The binder, an antibody Fv, covered a patch of helices and adjoining loops on general stress protein CsbD from Steroidobacteraceae, where hydrophobic side chains lay among charged ones.

Target sequence: MDWILVESNWAQFQGTVKARWLKLDGQQLQAIAGKRASLLGAIQEVYGISRSDAEREIRAFEARNKSYRPK

Starting Fv: VH: DVQLVESGGGLVQPGGSRKLSCAASGFTLRNFFMHWVRQAPEKGLEWVAYIQSNGGRTYYADTVKGRFTISRDNPKNTLFLQMTSLRSEDTAMYYCARIEVSVSKPDSGLAVWGAGTTVTVSS VL: DIQLTQSPASLAVSLGQRVTISCRASESVSVQGVHGMQWYQQKPGQPPKLLIYAASNLASGVPARFSGSGSGTDFSLNIHPVEEDDIAMYFCQQQLKNPYTFGGGTKLEIK

Structure prediction before any mutation:
């Protein structure tokens, strides 16, 4: 999964992120702005889980979306 | 045993104030979003507020916005609801409730509830 | 705010029958197949008990005779077979958008 591509198409891709991490609100999604590091921090903060657990969740998400293509 | 115990309810006059407490045991409060939900006598459920696990963001129902403040003391494993400018329509059983957030599953409901504490606003 | 309309408001059925309770949202509570819709049971004098989360997942300890379905704006709770222990109020709840909201409730009685 290419995070440069995700960042460039964030308006469309943020729905996929919201569906995986439903507790992220619109303001947090704006702050993430398609950046992997910002998503990692937001998940840790919002869900109250360790960095290693949040990293594991993101790696699984990346695997599920490895064929992502913007329209 | 996972348990939530509310306290601080009682009779209060209109315009008055009350601070409700919710003591958690059997789990670490800071790992969870916490909610207040109320139920007027013989009525349905109304969500009141929630607070993120670290206390960073708070959210309120429009009916209580500006009058109620949700807060938490994670070291003391305690949730609070500060209520001000109380009205007769705030008369209800107030529940604290916990939502599961720490697992790989992206969504869960309010799985743990206290028994509630009653606030009666009457002149 | 997302309004949730439950139907029916009350019903009475015989033991062993099937019950379907409907919850309709004023706007979608789903994002790409993930549903912010929960169901609760509340017996007299007790706090609510979670039955179903994310539209169709049984909460821990809930009997398999409860099931949930739906997407978008239309959701259902199904109970089959109905047992005497199921006499209660049932509420749907959305937590996709703030403020979170509950349906008005459905009272289930046994004939």
């Amino acid at each position: 999964m290419d995070w440069i591509l995700v960042e460039s198409n964030w308006a469309q891709f943020q729905g996929t992120v919201k569906a995986r991490w439903l507790k992220l609100d619109g303001q947090q999604l704006q702050a993430i702005a398609g950046k992997r590091a910002s998503l990692l921090g937001a998940i840790q903060e919002v869900y109250g889980i360790s960095r290693s657990d949040a990293e594991r969740e993101i790696r699984a998400f990346e695997a599920r979306n490895k064929s992502y293509r913007p329209k | 045993d996972v348990q939530l115990v509310e306290s601080g309810g009682g009779l209060v006059q209109p315009g008055g104030s009350r601070k409700l407490s919710c003591a958690a045991s059997g789990f670490t409060l800071r790992n969870f979003f916490m909610h207040w939900v109320r139920q007027a006598p013989e009525k349905g459920l109304e969500w009141v507020a929630y607070i993120q696990s670290n206390g960073g963001r708070t959210y309120y129902a429009d009916t209580v916005k500006g009058r109620f403040t949700i807060s938490r003391d994670n070291p003391k494993n305690t949730l609070f609801l500060q209520m001000t400018s109380l009205r007769s329509e705030d008369t209800a059983m107030y529940y604290c409730a916990r939502i599961e957030v720490s697992v790989s599953k992206p969504d869960s409901g309010l799985a743990v509830w206290g028994a509630g504490t009653t606030v009666t606003v009457s002149s | 705010d997302i309004q949730l309309t439950q139907s029916p408001a009350s019903l009475a059925v015989s033991l062993g029958q099937r019950v379907t309770i409907s919850c309709r949202a004023s706007e979608s509570v789903s994002v790409q197949g993930v549903h912010g819709m929960q169901w609760y049971q509340q017996k007299p004098g007790q706090p609510p008990k979670l039955l179903i989360y994310a539209a169709s997942n049984l909460a821990s300890g809930v009997p398999a005779r409860f099931s949930g379905s739906g997407s978008g704006t239309d959701f259902s709770l199904n109970i089959h077979p109905v047992e005497e222990d199921d006499i209660a109020m049932y509420f749907c709840q959305q937590q996709l958008k703030n403020p979170y909201t509950f349906g008005g409730g459905t009272k289930l009685e046994i004939k």

All structures and binding effects were computed, and none was measured. Binder residues are marked HC (heavy chain) or LC (light chain) and numbered sequentially along each chain; unmarked residues belong to the target. The parent sequence means the best design at the time.

## HC unchanged, LC G36K/L96W

The LC G36K/L96W variant was predicted to bind more weakly than the parent sequence. LC G36 had grazed L22, and LC L96 had rested against it. Two larger side chains may have crowded that leucine, but the variant could not be placed reliably on the target.

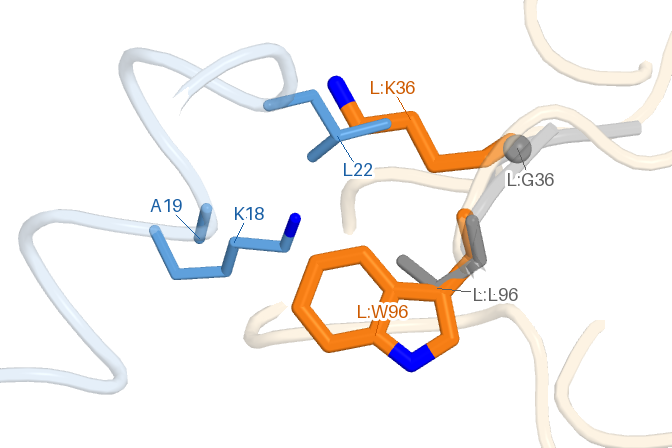
LC G36K/L96W overlaid on the parent pose near K18, A19 and L22, with old side chains gray, new ones orange and target residues blue. These views use one predicted model apiece and draw its polar contacts as dashes; the description keeps to bonds found in a majority of the models.

## HC F33Y/LC Q32H

With HC F33Y/LC Q32H, the modelled interaction was disfavoured. HC F33 had packed against K23 and V46, while LC Q32 had hydrogen-bonded to T16. Histidine may not have reproduced that bond, although without a dependable pose the hydroxyl added at HC 33 was also suspect.

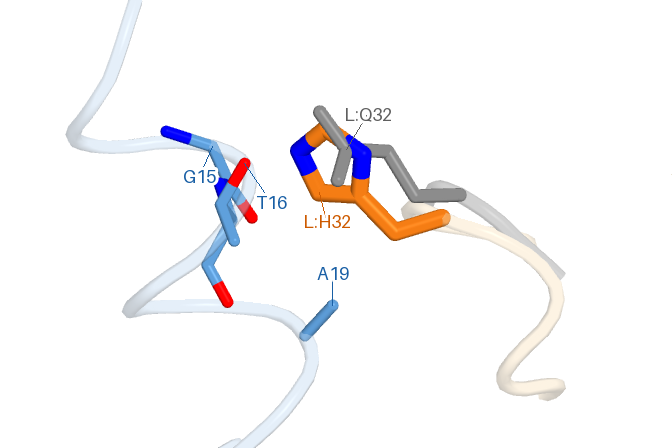
LC Q32H overlaid on the parent pose beside G15, T16 and A19.

## HC F33W/S53R

Against the target, HC F33W/S53R was predicted to perform far better, and it became the parent sequence. HC W33 kept the packing on K23 and V46 and added a hydrogen bond to the V46 backbone, which a phenylalanine side chain cannot donate. HC S53 had bonded to the E45 backbone; the longer arginine bonded to the backbone of V46 and Y47 and lay against Y47 and G48.

Elsewhere, HC Y59 gained packing on D25, LC Q32 gained packing on A19, and LC Q95 formed a hydrogen bond to K23. Large hydrogen-bond donors seemed to suit the accessible backbone around V46, though neither substitution was tested alone.

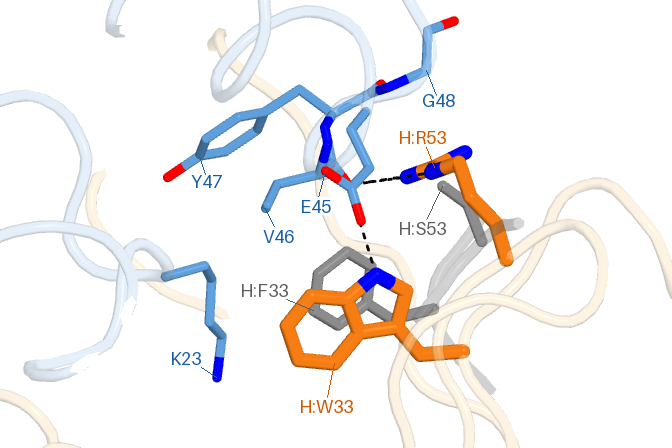
HC F33W/S53R with K23 and the stretch from E45 to G48.

## LC Q32F/Y100F

For LC Q32F/Y100F, the prediction was much looser binding. LC Q32 had hydrogen-bonded to T16 and packed against T16 and A19, whereas LC Y100 had only brushed K23. No trustworthy pose emerged. Both substitutions removed polar groups, and loss of the T16 bond would also fit the earlier histidine result.

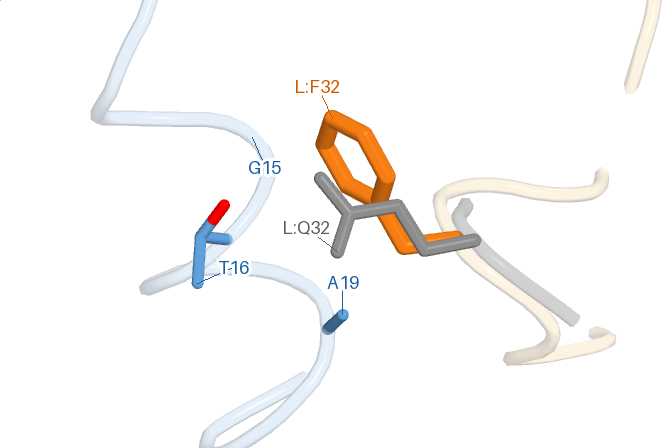
LC Q32F superimposed on the parent pose near G15, T16 and A19.

## HC D107M/S108W

The HC D107M/S108W variant was expected to bind far more weakly than the parent sequence. HC D107 had packed against L22 and formed a salt bridge with K23, and methionine kept neither contact. HC W108 reached both residues where serine had made no lasting contact, but this packing apparently did not compensate.

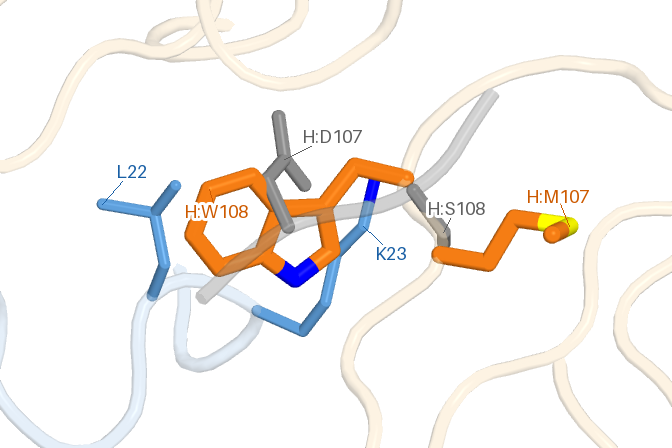
HC D107M/S108W at L22 and K23, with the parent laid onto the variant's pose.

## HC W33E/V101F

Under HC W33E/V101F, interaction with the target was computed to be less favourable. Glutamate formed a salt bridge with K23 but gave up the tryptophan's packing and backbone bond. HC F101 lost the valine's contacts with K23 and Y47.

The pose shifted: HC Y50 engaged K23 and HC Q52 bonded to the E45 backbone, while HC R53 lost its packing on Y47 and G48, and HC R57 on Q28. The new, mostly polar contacts seemed a poor exchange for that packing.

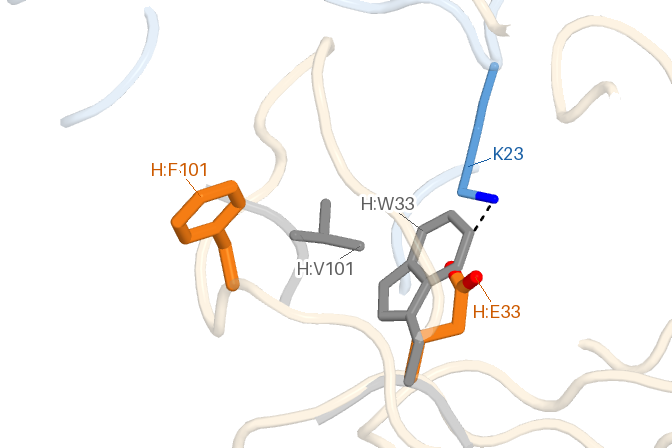
HC W33E/V101F near K23, with the parent laid onto the variant's pose.

## HC R53Y/LC Q95D

The HC R53Y/LC Q95D variant performed far worse than the parent sequence in the calculation. Its placement was uncertain. Tyrosine probably could not copy the arginine's bonds to the V46 and Y47 backbone, and aspartate, despite its complementary charge, may have been too short to reach K23 as LC Q95 had.

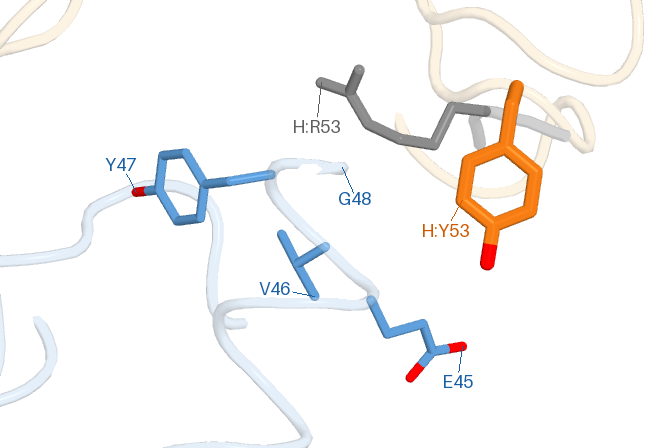
HC R53Y beside E45, V46, Y47 and G48.

## HC R57Y/Y59D

With HC R57Y/Y59D, the Fv was predicted to hold the target much more loosely. In the starting model, HC R57 had made a salt bridge with D25 and contacted Q27 and Q28, and HC Y59 had hydrogen-bonded to D25. The variant gave no reliable pose, but removing a positive charge and adding a negative one near D25 plausibly caused repulsion.

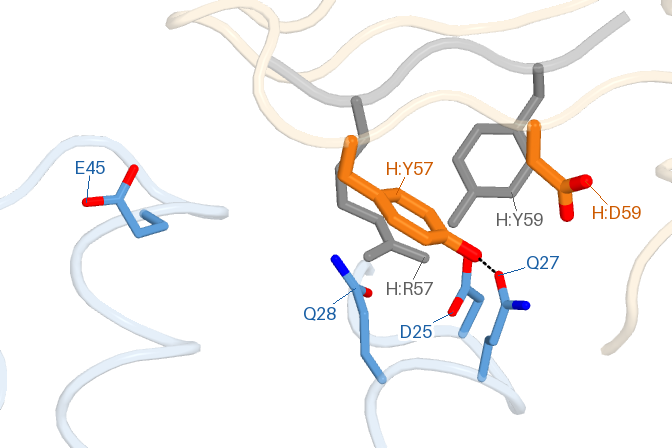
HC R57Y/Y59D with D25, Q27, Q28 and E45.

## HC I99Q/LC K97S

The HC I99Q/LC K97S variant was predicted to bind more strongly, and both substitutions were carried into the parent sequence. HC 99 touched K23 only lightly before and after, and LC 97 had no persistent target contact in either form. The contacts did not explain the gain.

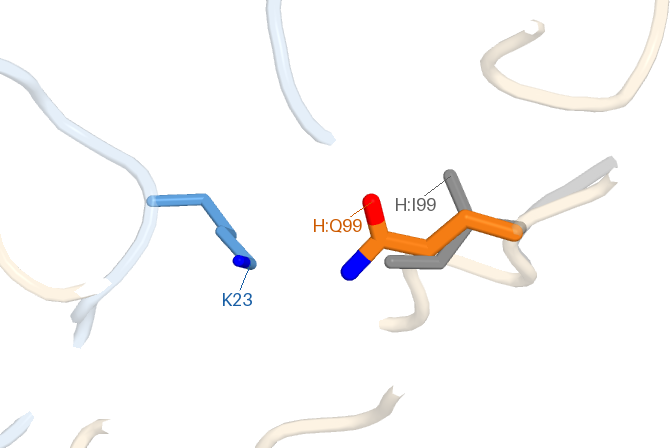
HC I99Q next to K23.

## HC P106I/A111D

Under HC P106I/A111D, the modelled interaction was essentially unaffected, and the parent sequence was retained. Isoleucine skimmed A19, R20 and L22, where the parent's proline made no stable contact. HC 111 stayed out of the interface, which may be why a charge was tolerated there.

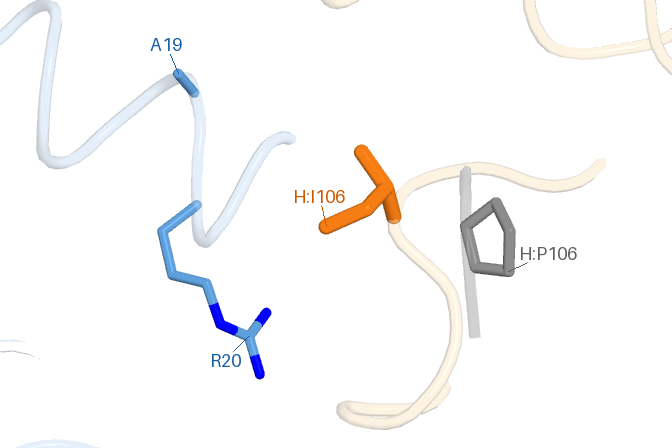
HC P106I near A19 and R20.

## HC S102T/P106I

Against the target, HC S102T/P106I was computed to perform on par with the parent sequence, and it was not kept. HC T102 grazed Y47 just as serine had. HC I106 this time packed against L22, but the extra hydrophobic contact brought no evident benefit.

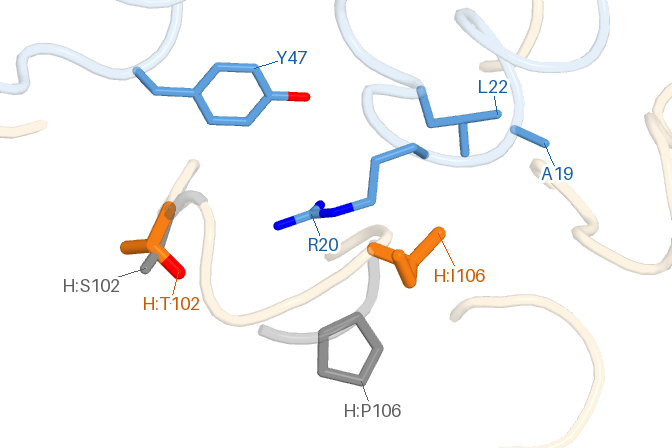
HC S102T/P106I with A19, R20, L22 and Y47.

## HC W33S/LC Y100L

For HC W33S/LC Y100L, predicted binding was far looser. No convincing complex was obtained. Serine was presumably too small to cover K23 and V46 as tryptophan had, although LC Y100 could have mattered more than its slight contact with K23 suggested.

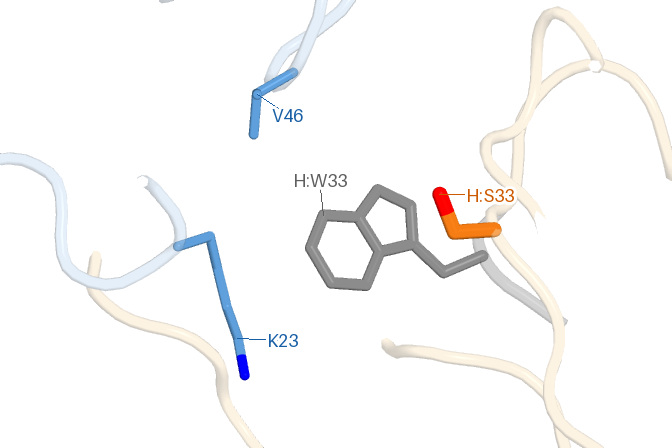
HC W33S overlaid on the parent pose at K23 and V46.

## HC R53N/LC G36I

The HC R53N/LC G36I variant was expected to show much weaker binding than the parent sequence. Asparagine only skimmed V46 and Y47, losing the arginine's backbone bond and its packing on Y47 and G48. LC I36 packed against L22, which glycine had hardly reached, but packing was lost between HC D107 and L22, LC V31 and G15, and LC Q32 and T16. Both shorter reach at HC 53 and crowding at LC 36 may have contributed.

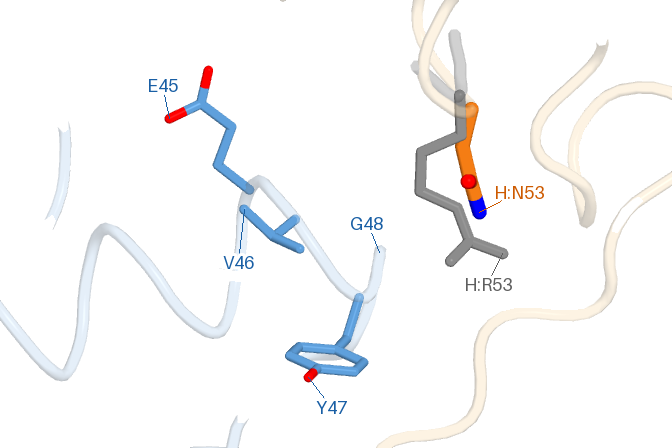
HC R53N alongside the stretch from E45 to G48.

## HC R30S/S102T

With HC R30S/S102T, the computed interaction was about the same, so the parent sequence stood. HC 30 made no sustained target contact as either residue, and HC 102 again remained at the edge of Y47.

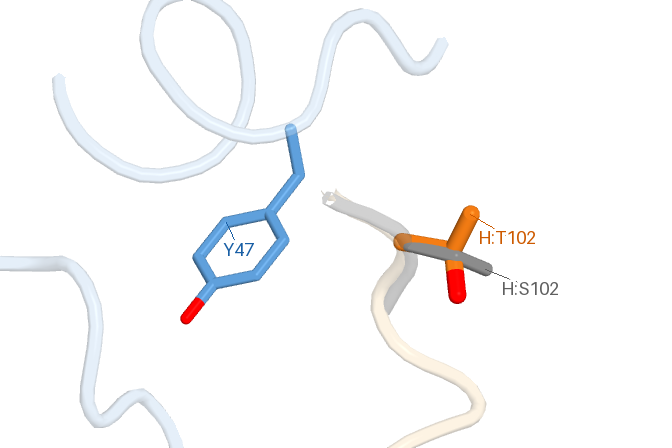
HC S102T beside Y47.

## HC D107V/LC G36A

The HC D107V/LC G36A variant was predicted to perform about as well as the parent sequence and was not adopted. Valine lost the K23 salt bridge and only brushed L22, while alanine gained packing on L22 and LC L96 lost its packing on K18. The salt bridge was therefore either dispensable or compensated, so its loss alone may not explain the HC D107M/S108W result.

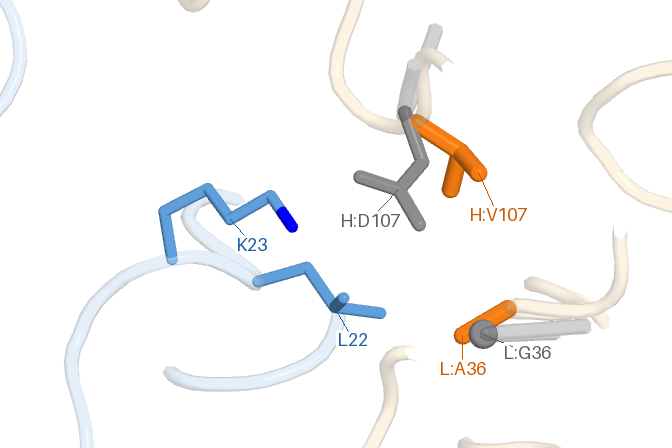
HC D107V/LC G36A with L22 and K23.

## What the predictions favoured

The best design carried HC F33W/S53R/I99Q and LC K97S. Its interface was modelled with confidence, and its predicted binding was far better than that of the starting Fv.

Final Fv: VH: DVQLVESGGGLVQPGGSRKLSCAASGFTLRNFWMHWVRQAPEKGLEWVAYIQRNGGRTYYADTVKGRFTISRDNPKNTLFLQMTSLRSEDTAMYYCARQEVSVSKPDSGLAVWGAGTTVTVSS VL: DIQLTQSPASLAVSLGQRVTISCRASESVSVQGVHGMQWYQQKPGQPPKLLIYAASNLASGVPARFSGSGSGTDFSLNIHPVEEDDIAMYFCQQQLSNPYTFGGGTKLEIK

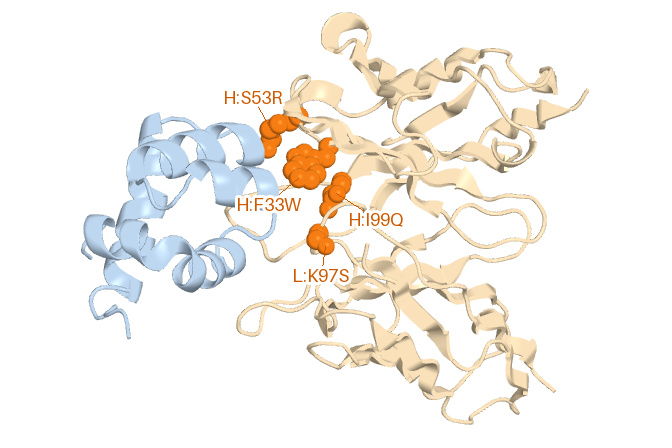
The final complex, with the target pale blue, the binder pale orange and side chains that differ from the start as orange spheres.

The predictions favoured a large aromatic at HC 33 over K23 and V46, together with a long hydrogen-bond donor at HC 53 reaching the Y47 backbone. Tryptophan and arginine were the best pair tried. They also favoured keeping HC R57 and HC Y59, which ended up paired with the acidic E45 and D25 respectively, and glutamine at LC 32 and LC 95 for hydrogen bonds to T16 and K23. Aliphatic side chains supplied further packing: HC V101 and HC V103 on Y47, and LC V31, LC V34 and LC L96 across K18, A19 and L22.

Variants were disfavoured when they shortened HC 33, replaced HC R53, put an acid near D25, placed a ring at LC 32 or added a bulky residue at LC 36. Extra packing on L22 never came with a predicted gain. Because all substitutions were made in pairs, these preferences at single positions remain inferences.